# A nanobody against a peptidase M48 domain-containing protein

The target is a bacterial peptidase M48 domain-containing protein: MFFKKRSPLEIKRQFRLDFFKNSLHDWILKDPCIKYSFDVFFNSFNRELFEFFTQDKKLMMVPSRGKYACAIPHTGRYHLVLIYPDLLGLLKSKHFRQGLSILAHEVGHIFLGHSDRKIDPIDAQYEADYFSYLLGYGEELTFFLKNREDVPECSKRLDKILKITTKEGPR

The starting nanobody, numbered sequentially along its chain, is: QVQLVESGGGLVQAGDSLRLSCAASGRGFSFYDIGWFRQAPGKERERVASISGGGDRTDYADSVKGRFTISRDNAKRTLYLQMNTLKPEDTAVYYCAALVPLRAHYWGQGTQVTVSS

Folding the sequences together gives this model.
């Protein structure tokens, strides 16, 4: 049996085409630093993520007001991520990967269905953090959390992610 | 939410080999560490082996090291446990579980493995 699925490259190409053709994303195309950050971000996606955002609801990035970012799944034909000025600042800077770690965390909430499941809120945060880690942003997420250790939630999240990185050493 | 279904259990003789499979449905398989656990009658459930989401890190209970091999195929959404040189002490219900992180959150229904002498 030789059914040919779209290759990983073809699925990625189709996702990118659909994403950047959406006029609601023109604000990304107008800023080369932002565009580069999203190119890096989508390079970190795997096949399962591309399929998720191409086979039903699409991903939409919306500039808004707030702190860093917020995921709003199941909005019509879209899963929304609201992106706030502080995150936009990171995405424009040499620290853009720190911004991507936060963005990956929000995409994690959508992909892992945290709004659709009964899950302890702190466990949802751990899942989203691990999602960001698996996309390659573990160091940047750790740095972000270390700078906010005075916030009890962030301290708990830091402790959890550090156990993954220290206990998974070669010993 | 991920749903997990184990298969491949059965009755075997000591010294035999057996391969367990865990099929995942739902999304997120590649974004969870996944493990095999077992529970013998009257005993607490114990971790047998675990494997990271990317497949690059594995961990084994001392009682199964060198005999069992965990692996995963993210494209097929399947976790495997190859069990060699089985002993009567390996008799248990074997469970597949998704870990978030370092804590099992999503469990399969289990598959029975019975090893007779």
């Amino acid at each position: 049996m030789f059914f040919k699925k779209r290759s990983p490259l073809e699925i990625k190409r189709q996702f990118r085409l659909d994403f950047f053709k959406n006029s609601l994303h023109d604000w990304i195309l107008k800023d080369p630093c932002i565009k580069y950050s999203f190119d890096v971000f989508f390079n970190s996606f795997n096949r399962e993520l591309f399929e998720f955002f191409t086979q039903d609801k699409k991903l939409m990035m919306v500039p808004s007001r707030g702190k860093y970012a917020c995921a709003i799944p199941h909005t019509g034909r879209y899963h929304l991520v609201l992106i706030y000025p502080d995150l936009l600042g990171l995405l424009k800077s040499k620290h853009f990967r720190q911004g991507l770690s936060i963005l990956a965390h929000e995409v994690g909430h959508i992909f892992l269905g945290h709004s659709d499941r009964k899950i302890d809120p702190i466990d949802a945060q751990y899942e989203a953090d691990y999602f960001s880690y698996l996309l390659g942003y573990g160091e940047e997420l750790t740095f972000f959390l270390k700078n906010r250790e005075d916030v009890p939630e962030c301290s708990k999240r830091l402790d959890k992610i550090l156990k993954i990185t220290t206990k998974e050493g070669p010993r | 939410q991920v749903q997990l279904v184990e298969s491949g259990g059965g009755l075997v003789q000591a010294g035999d080999s057996l391969r367990l499979s865990c099929a995942a449905s739902g999304r997120g398989f590649s974004f969870y560490d996944i493990g095999w656990f077992r529970q013998a009658p009257g005993k607490e459930r114990e971790r047998v082996a675990s494997i990271s989401g990317g497949g690059d890190r594995t961990d084994y209970a001392d009682s199964v090291k060198g005999r069992f091999t965990i692996s995963r195929d993210n494209a097929k959404r399947t976790l495997y446990l190859q069990m060699n040189t089985l002993k009567p002490e390996d008799t248990a219900v074997y469970y597949c579980a998704a870990l978030v992180p370092l804590r099992a959150h999503y469990w399969g229904q289990g598959t029975q493995v019975t090893v007779s002498s």

The structures and binding effects described here, however plausible, are computed predictions and not measurements.

## CDR1 and CDR3

The first step mutates the binder's Phe31 to Trp and Pro101 to Glu, and this variant will presumably bind far more weakly than the starting design, our template. In CDR1, Phe31 nestles among the target's Asn46, Leu49, Phe111, Phe131, Leu134 and Leu135, while Pro101 in CDR3 rests against target Tyr126, Tyr130, Lys160 and Ile164. The variant finds no reliable binding position. The larger ring or the new charge could be responsible, and neither is kept.

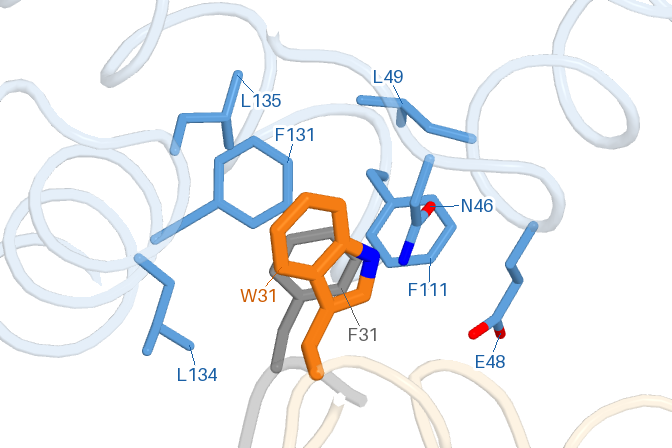
Phe31 to Trp, with the old side chain gray, the new one orange and target residues, including Phe111, Phe131 and Leu134, blue. Dashes in these pictures mark polar contacts in a single prediction; a bond that most other predictions lack is treated as absent in the text.

Mutating the binder's Tyr106 to Lys gives a variant predicted to associate about as readily as the template. The CDR3 tyrosine hydrogen-bonds to target Arg117 and Glu127, whereas lysine finds no lasting partner. New contacts elsewhere, including a hydrogen bond from binder His105 to target Arg117, may compensate. Tyr106 stays.

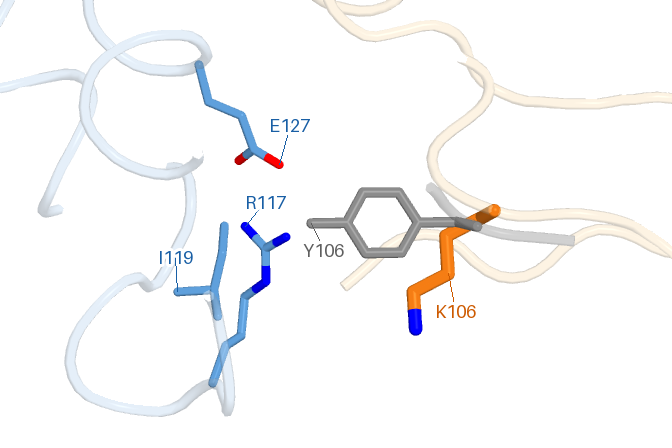
Tyr106 to Lys, beside target Arg117, Ile119 and Glu127.

With Gly28 to Ile and Asp33 to Glu, both in CDR1, the binder is expected to bind far less tightly. The glycine backbone hydrogen-bonds to target Glu48, and the aspartate lies against target Tyr130 and hydrogen-bonds to it. The double mutant cannot be placed with confidence and is dropped. Either larger side chain might upset a close fit.

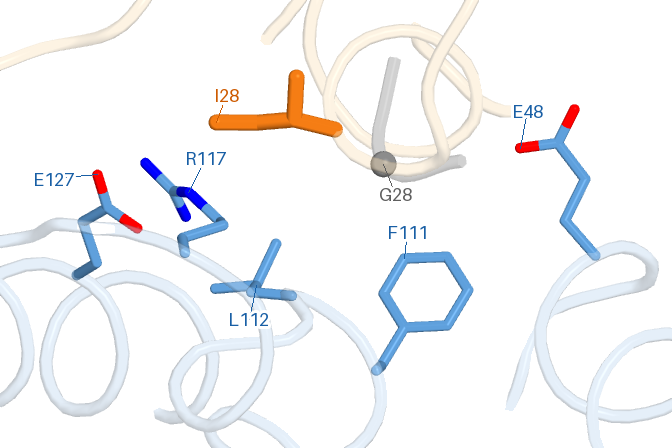
Gly28 to Ile, with target residues including Glu48, Phe111 and Leu112.

Next comes binder Phe31 to Asn on its own, which in the model appears to impair binding severely. No dependable complex emerges. A small polar amide is probably a poor substitute for a ring surrounded mostly by the target's leucines and phenylalanines, and the template keeps Phe31.

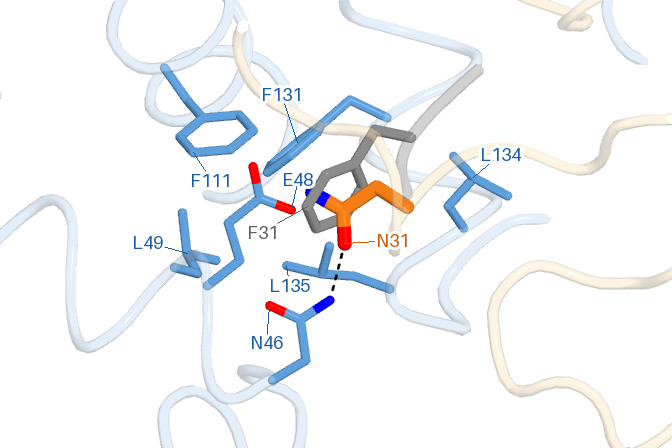
Phe31 to Asn, among target Leu49, Phe111, Phe131, Leu134 and Leu135.

## Around the target's Leu134

The sequence containing Gly53 to Ala is predicted to bind much more tightly and becomes the template. Glycine at this CDR2 position makes no stable contact, but the added methyl group reaches target Leu134. Binder Tyr32 also settles against target Glu127, and binder Val100 against target Asp123. The methyl plausibly fills a small hydrophobic gap and helps the other loops seat.

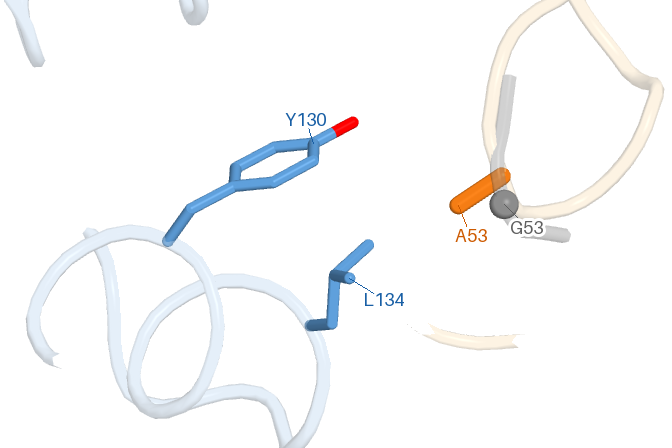
Gly53 to Ala, beside target Tyr130 and Leu134.

The binder's Phe31 to Tyr variant will presumably bind on par with the template. Its ring retains most of the hydrophobic contacts and adds a hydrogen bond to target Asn46, but it leaves target Leu49, and binder Ser30 loses its own bond to Asn46. This looks like an even trade, and Phe31 remains.

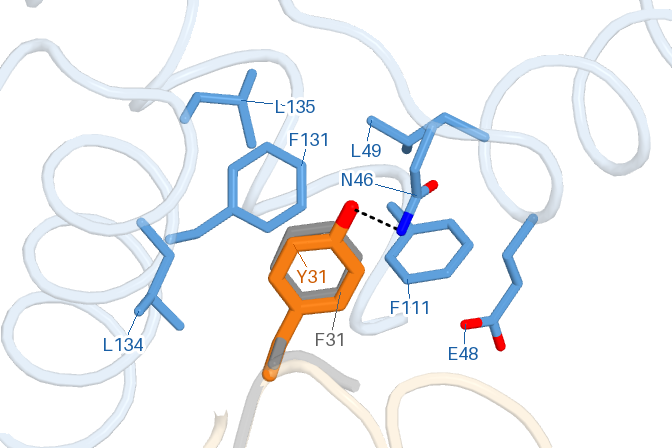
Phe31 to Tyr, among target Asn46, Leu49, Phe111 and Phe131.

Mutating the binder's Gly54 to Lys and His105 to Lys gives a variant computed to associate more readily. Position 54 in CDR2, previously without a steady partner, now lies along target Leu134 and hydrogen-bonds to its backbone. In CDR3, Lys105 forms a salt bridge with target Asp123, which histidine only grazes, and binder Pro101 gains contact with target Lys160. Both lysines make chemical sense, though their contributions cannot be separated, and both enter the template.

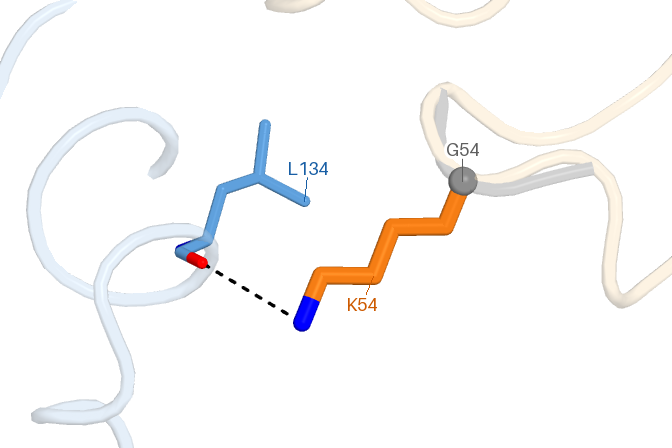
Gly54 to Lys, beside target Leu134.

## The helical face under CDR3 and CDR1

With Val100 to Tyr, the binder is expected to bind much less tightly. Valine sits against target Asp123 and Glu127. Tyrosine reaches target Tyr126, Glu127 and Lys160, hydrogen-bonding to the backbone of the first two. However, binder Pro101 loses target Tyr126 and Lys160, and binder Leu102 loses target Pro170. The large ring seems to win its contacts by displacing its CDR3 neighbors, and valine is retained.

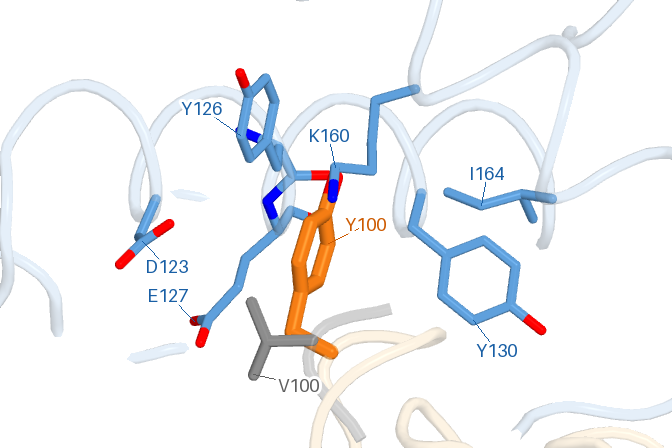
Val100 to Tyr, near target Asp123, Tyr126, Glu127 and Lys160.

Modeled next is binder Phe31 to Ile, and it appears to impair binding greatly. Isoleucine holds on to target Phe111 and Phe131 and picks up Leu112, but lets go of Asn46, Leu49 and Leu134. Binder Tyr32 also parts from target Glu127. A new salt bridge from binder Arg77 to target Glu48 does not make up the difference. Hydrophobicity alone seems insufficient here, and the mutation is discarded.

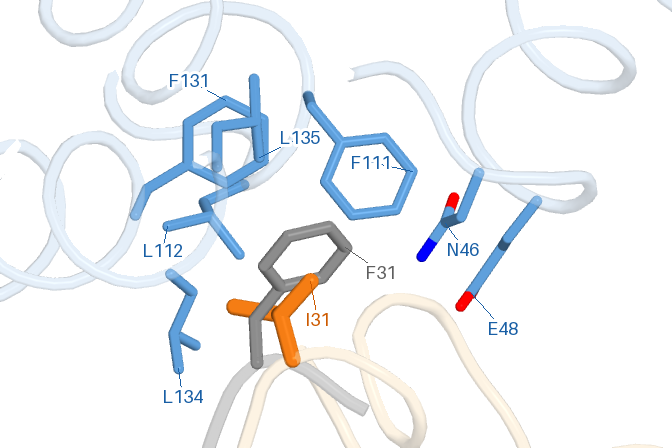
Phe31 to Ile, among target Phe111, Leu112 and Phe131.

The binder containing Phe31 to Ala is predicted to bind more loosely and is also set aside. Its methyl only brushes target Phe111, Leu112, Tyr130, Phe131 and Leu134, where the ring fits snugly into the hydrophobic patch. The penalty is nevertheless smaller than with isoleucine or asparagine, so an underfilled site may cost less than an ill-shaped or polar occupant.

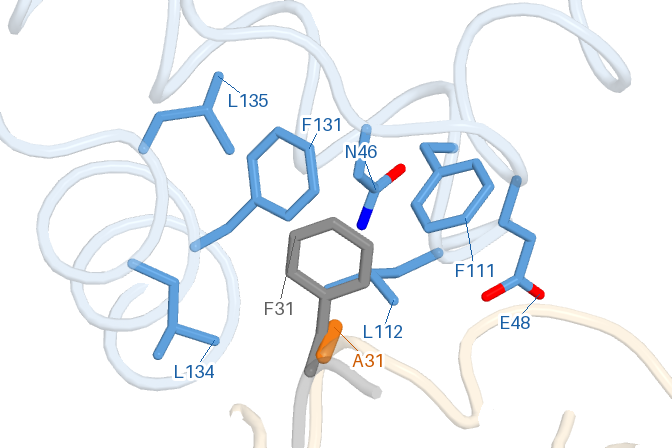
Phe31 to Ala, among target Phe111, Leu112, Phe131 and Leu134.

Next door in CDR1, the Ser30 to Lys variant will presumably match the template. Serine's hydrogen bond to target Glu48 gives way to glancing contacts with target Asn46, Glu48 and Leu134. Lysine forms no salt bridge despite the nearby acid, and the lost bond seems to cost little. Ser30 stays.

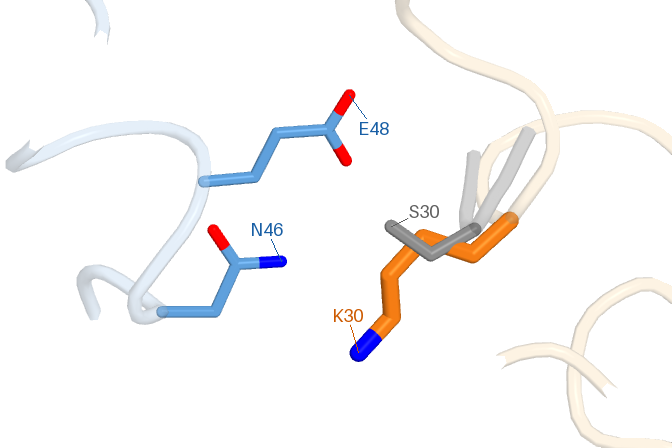
Ser30 to Lys, beside target Asn46 and Glu48.

## The target's C-terminal lysines and the CDR2 contact

Mutating the binder's Leu102 to Asp gives a variant predicted to associate more readily, and it becomes the template. Leucine leans on target Ile164 and Pro170, whereas aspartate forms salt bridges with target Lys160 and Lys163. Although binder Pro101 loses touch with target Tyr126, a polar residue apparently suits this lysine-bearing helix better than a greasy one.

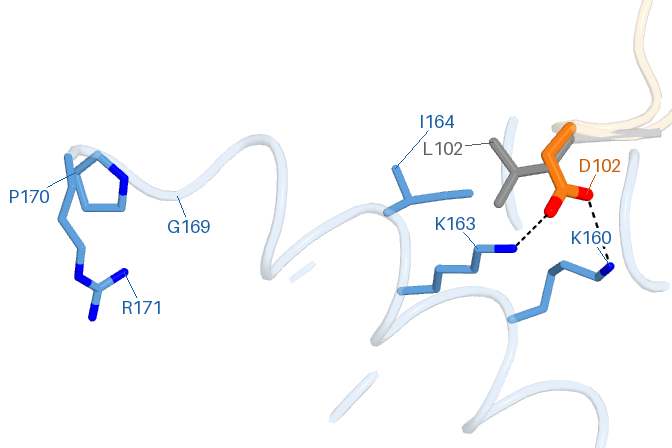
Leu102 to Asp, near target Lys160, Lys163, Ile164 and Pro170.

With Ala53 to Leu, the binder is expected to bind far less tightly. Both side chains touch target Leu134, but with leucine, binder Tyr32 loses its hold on target Leu112 and Glu127, while binder Lys105 gains a salt bridge to that glutamate. Since alanine outperforms both glycine and leucine, there is probably room for a methyl and little more. Ala53 is kept.

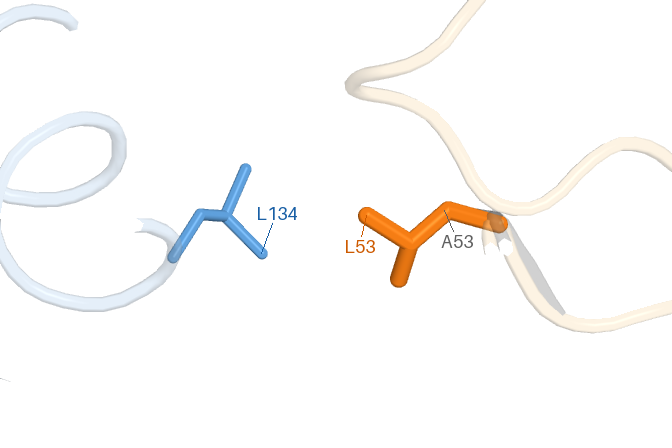
Ala53 to Leu beside target Leu134, with the old binder laid onto the new pose.

Binder Asp102 to Gln, as modeled, appears to leave binding essentially unaffected. The salt bridges disappear, and glutamine instead lies against target Lys163 and hydrogen-bonds to its backbone. The advantage over leucine may therefore come from a polar group engaging this helix, with a negative charge being optional. The template retains Asp102.

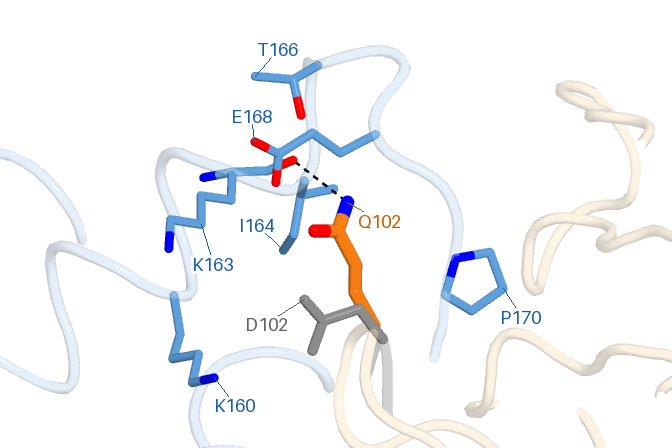
Asp102 to Gln, near target Lys160, Lys163 and Ile164.

## Along CDR1 and at the CDR3 proline

The binder containing Gly28 to Val is predicted to bind much more loosely. Valine touches target Phe111 and Leu112, but the backbone hydrogen bond to target Glu48 is gone, as is the salt bridge from binder Arg27 to target Asp116. Glycine likely permits a close approach or backbone shape that a branched residue cannot, and it stays.

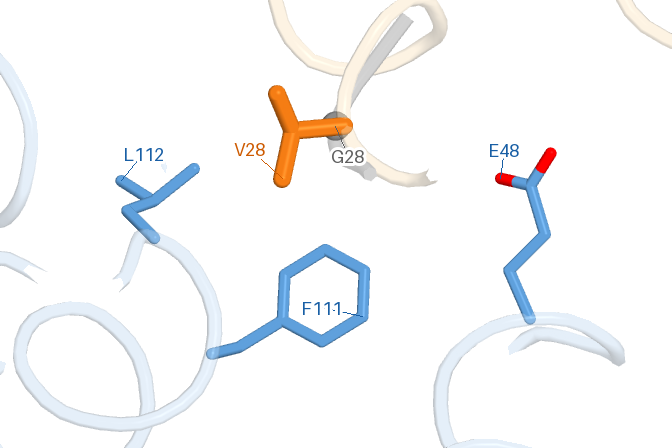
Gly28 to Val, beside target Glu48, Phe111 and Leu112.

The binder's Ile34 to Leu variant will presumably bind about as well as the template. Neither residue steadily touches the target, so a conservative swap at this CDR1 position may have little to disturb. Binder Pro101 regains target Tyr126 without evident benefit, and the mutation is not carried forward.

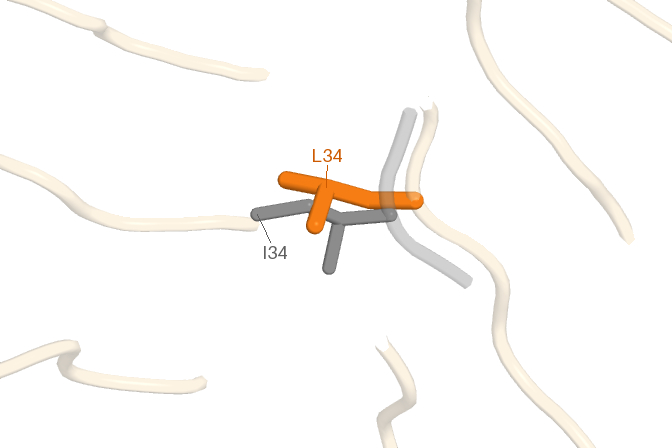
Ile34 to Leu, with no target residue close enough to be drawn.

Mutating the binder's Pro101 to Ser gives a variant computed to associate about as readily as the template. Proline meets target Tyr130, Lys160 and Ile164, and serine keeps only Lys160. Binder Asp102 also loses its salt bridges, while binder Val100 gains target Tyr126. The contacts do not readily explain why these losses cost so little. Pro101 remains.

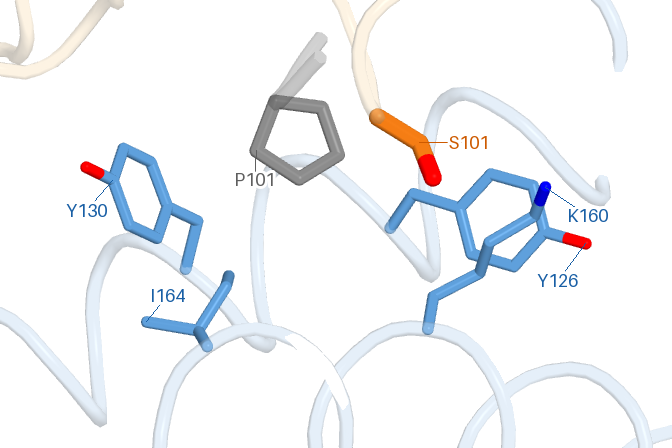
Pro101 to Ser, near target Tyr126, Tyr130, Lys160 and Ile164.

With Phe31 to Val, the binder is expected to bind far less tightly. Valine still meets target Phe111, Phe131 and Leu134 but falls short of Asn46, Leu49 and Leu135. Like isoleucine, it branches close to the backbone, which probably puts bulk in an awkward place without supplying the reach of a ring. The template is unchanged.

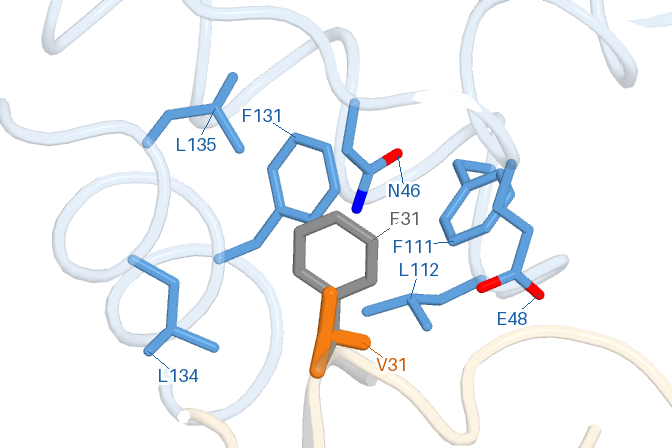
Phe31 to Val, among target Asn46, Phe111, Phe131, Leu134 and Leu135.

## The whole interface

The best design carries Gly53 to Ala, Gly54 to Lys, Leu102 to Asp and His105 to Lys. It has a confidently modeled interface and is predicted to bind far better than the starting nanobody.

Its sequence is: QVQLVESGGGLVQAGDSLRLSCAASGRGFSFYDIGWFRQAPGKERERVASISAKGDRTDYADSVKGRFTISRDNAKRTLYLQMNTLKPEDTAVYYCAALVPDRAKYWGQGTQVTVSS

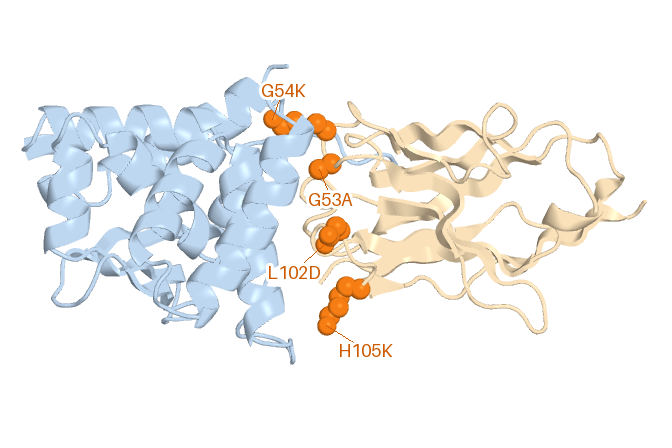
The final complex, with the target pale blue, the binder pale orange and side chains that differ from the start as orange spheres.

The predictions favor a phenylalanine or tyrosine at binder position 31, set into the target's hydrophobic patch around Phe111, Phe131, Leu134 and Leu135. Nearby, they favor glycine at position 28, whose backbone bonds to target Glu48 while binder Arg27 pairs with target Asp116. Compact side chains do best at position 53, where alanine meets target Leu134, and at position 100, where valine meets target Asp123 and Glu127.

Around this core, the models favor polar partners: aspartate or glutamine at binder position 102 for the helix carrying target Lys160 and Lys163, and lysines at 54 and 105, tested only together, for target Leu134 and Asp123 respectively. Binder positions 30, 34 and 106 each tolerate the one substitution tried, and 101 tolerates serine.

The choices predicted to weaken binding are small, branched aliphatic or amide side chains at 31, and extra bulk at 28, 53 or 100. Those bulkier residues can make contacts of their own, but in the models they do so while other binder residues lose theirs.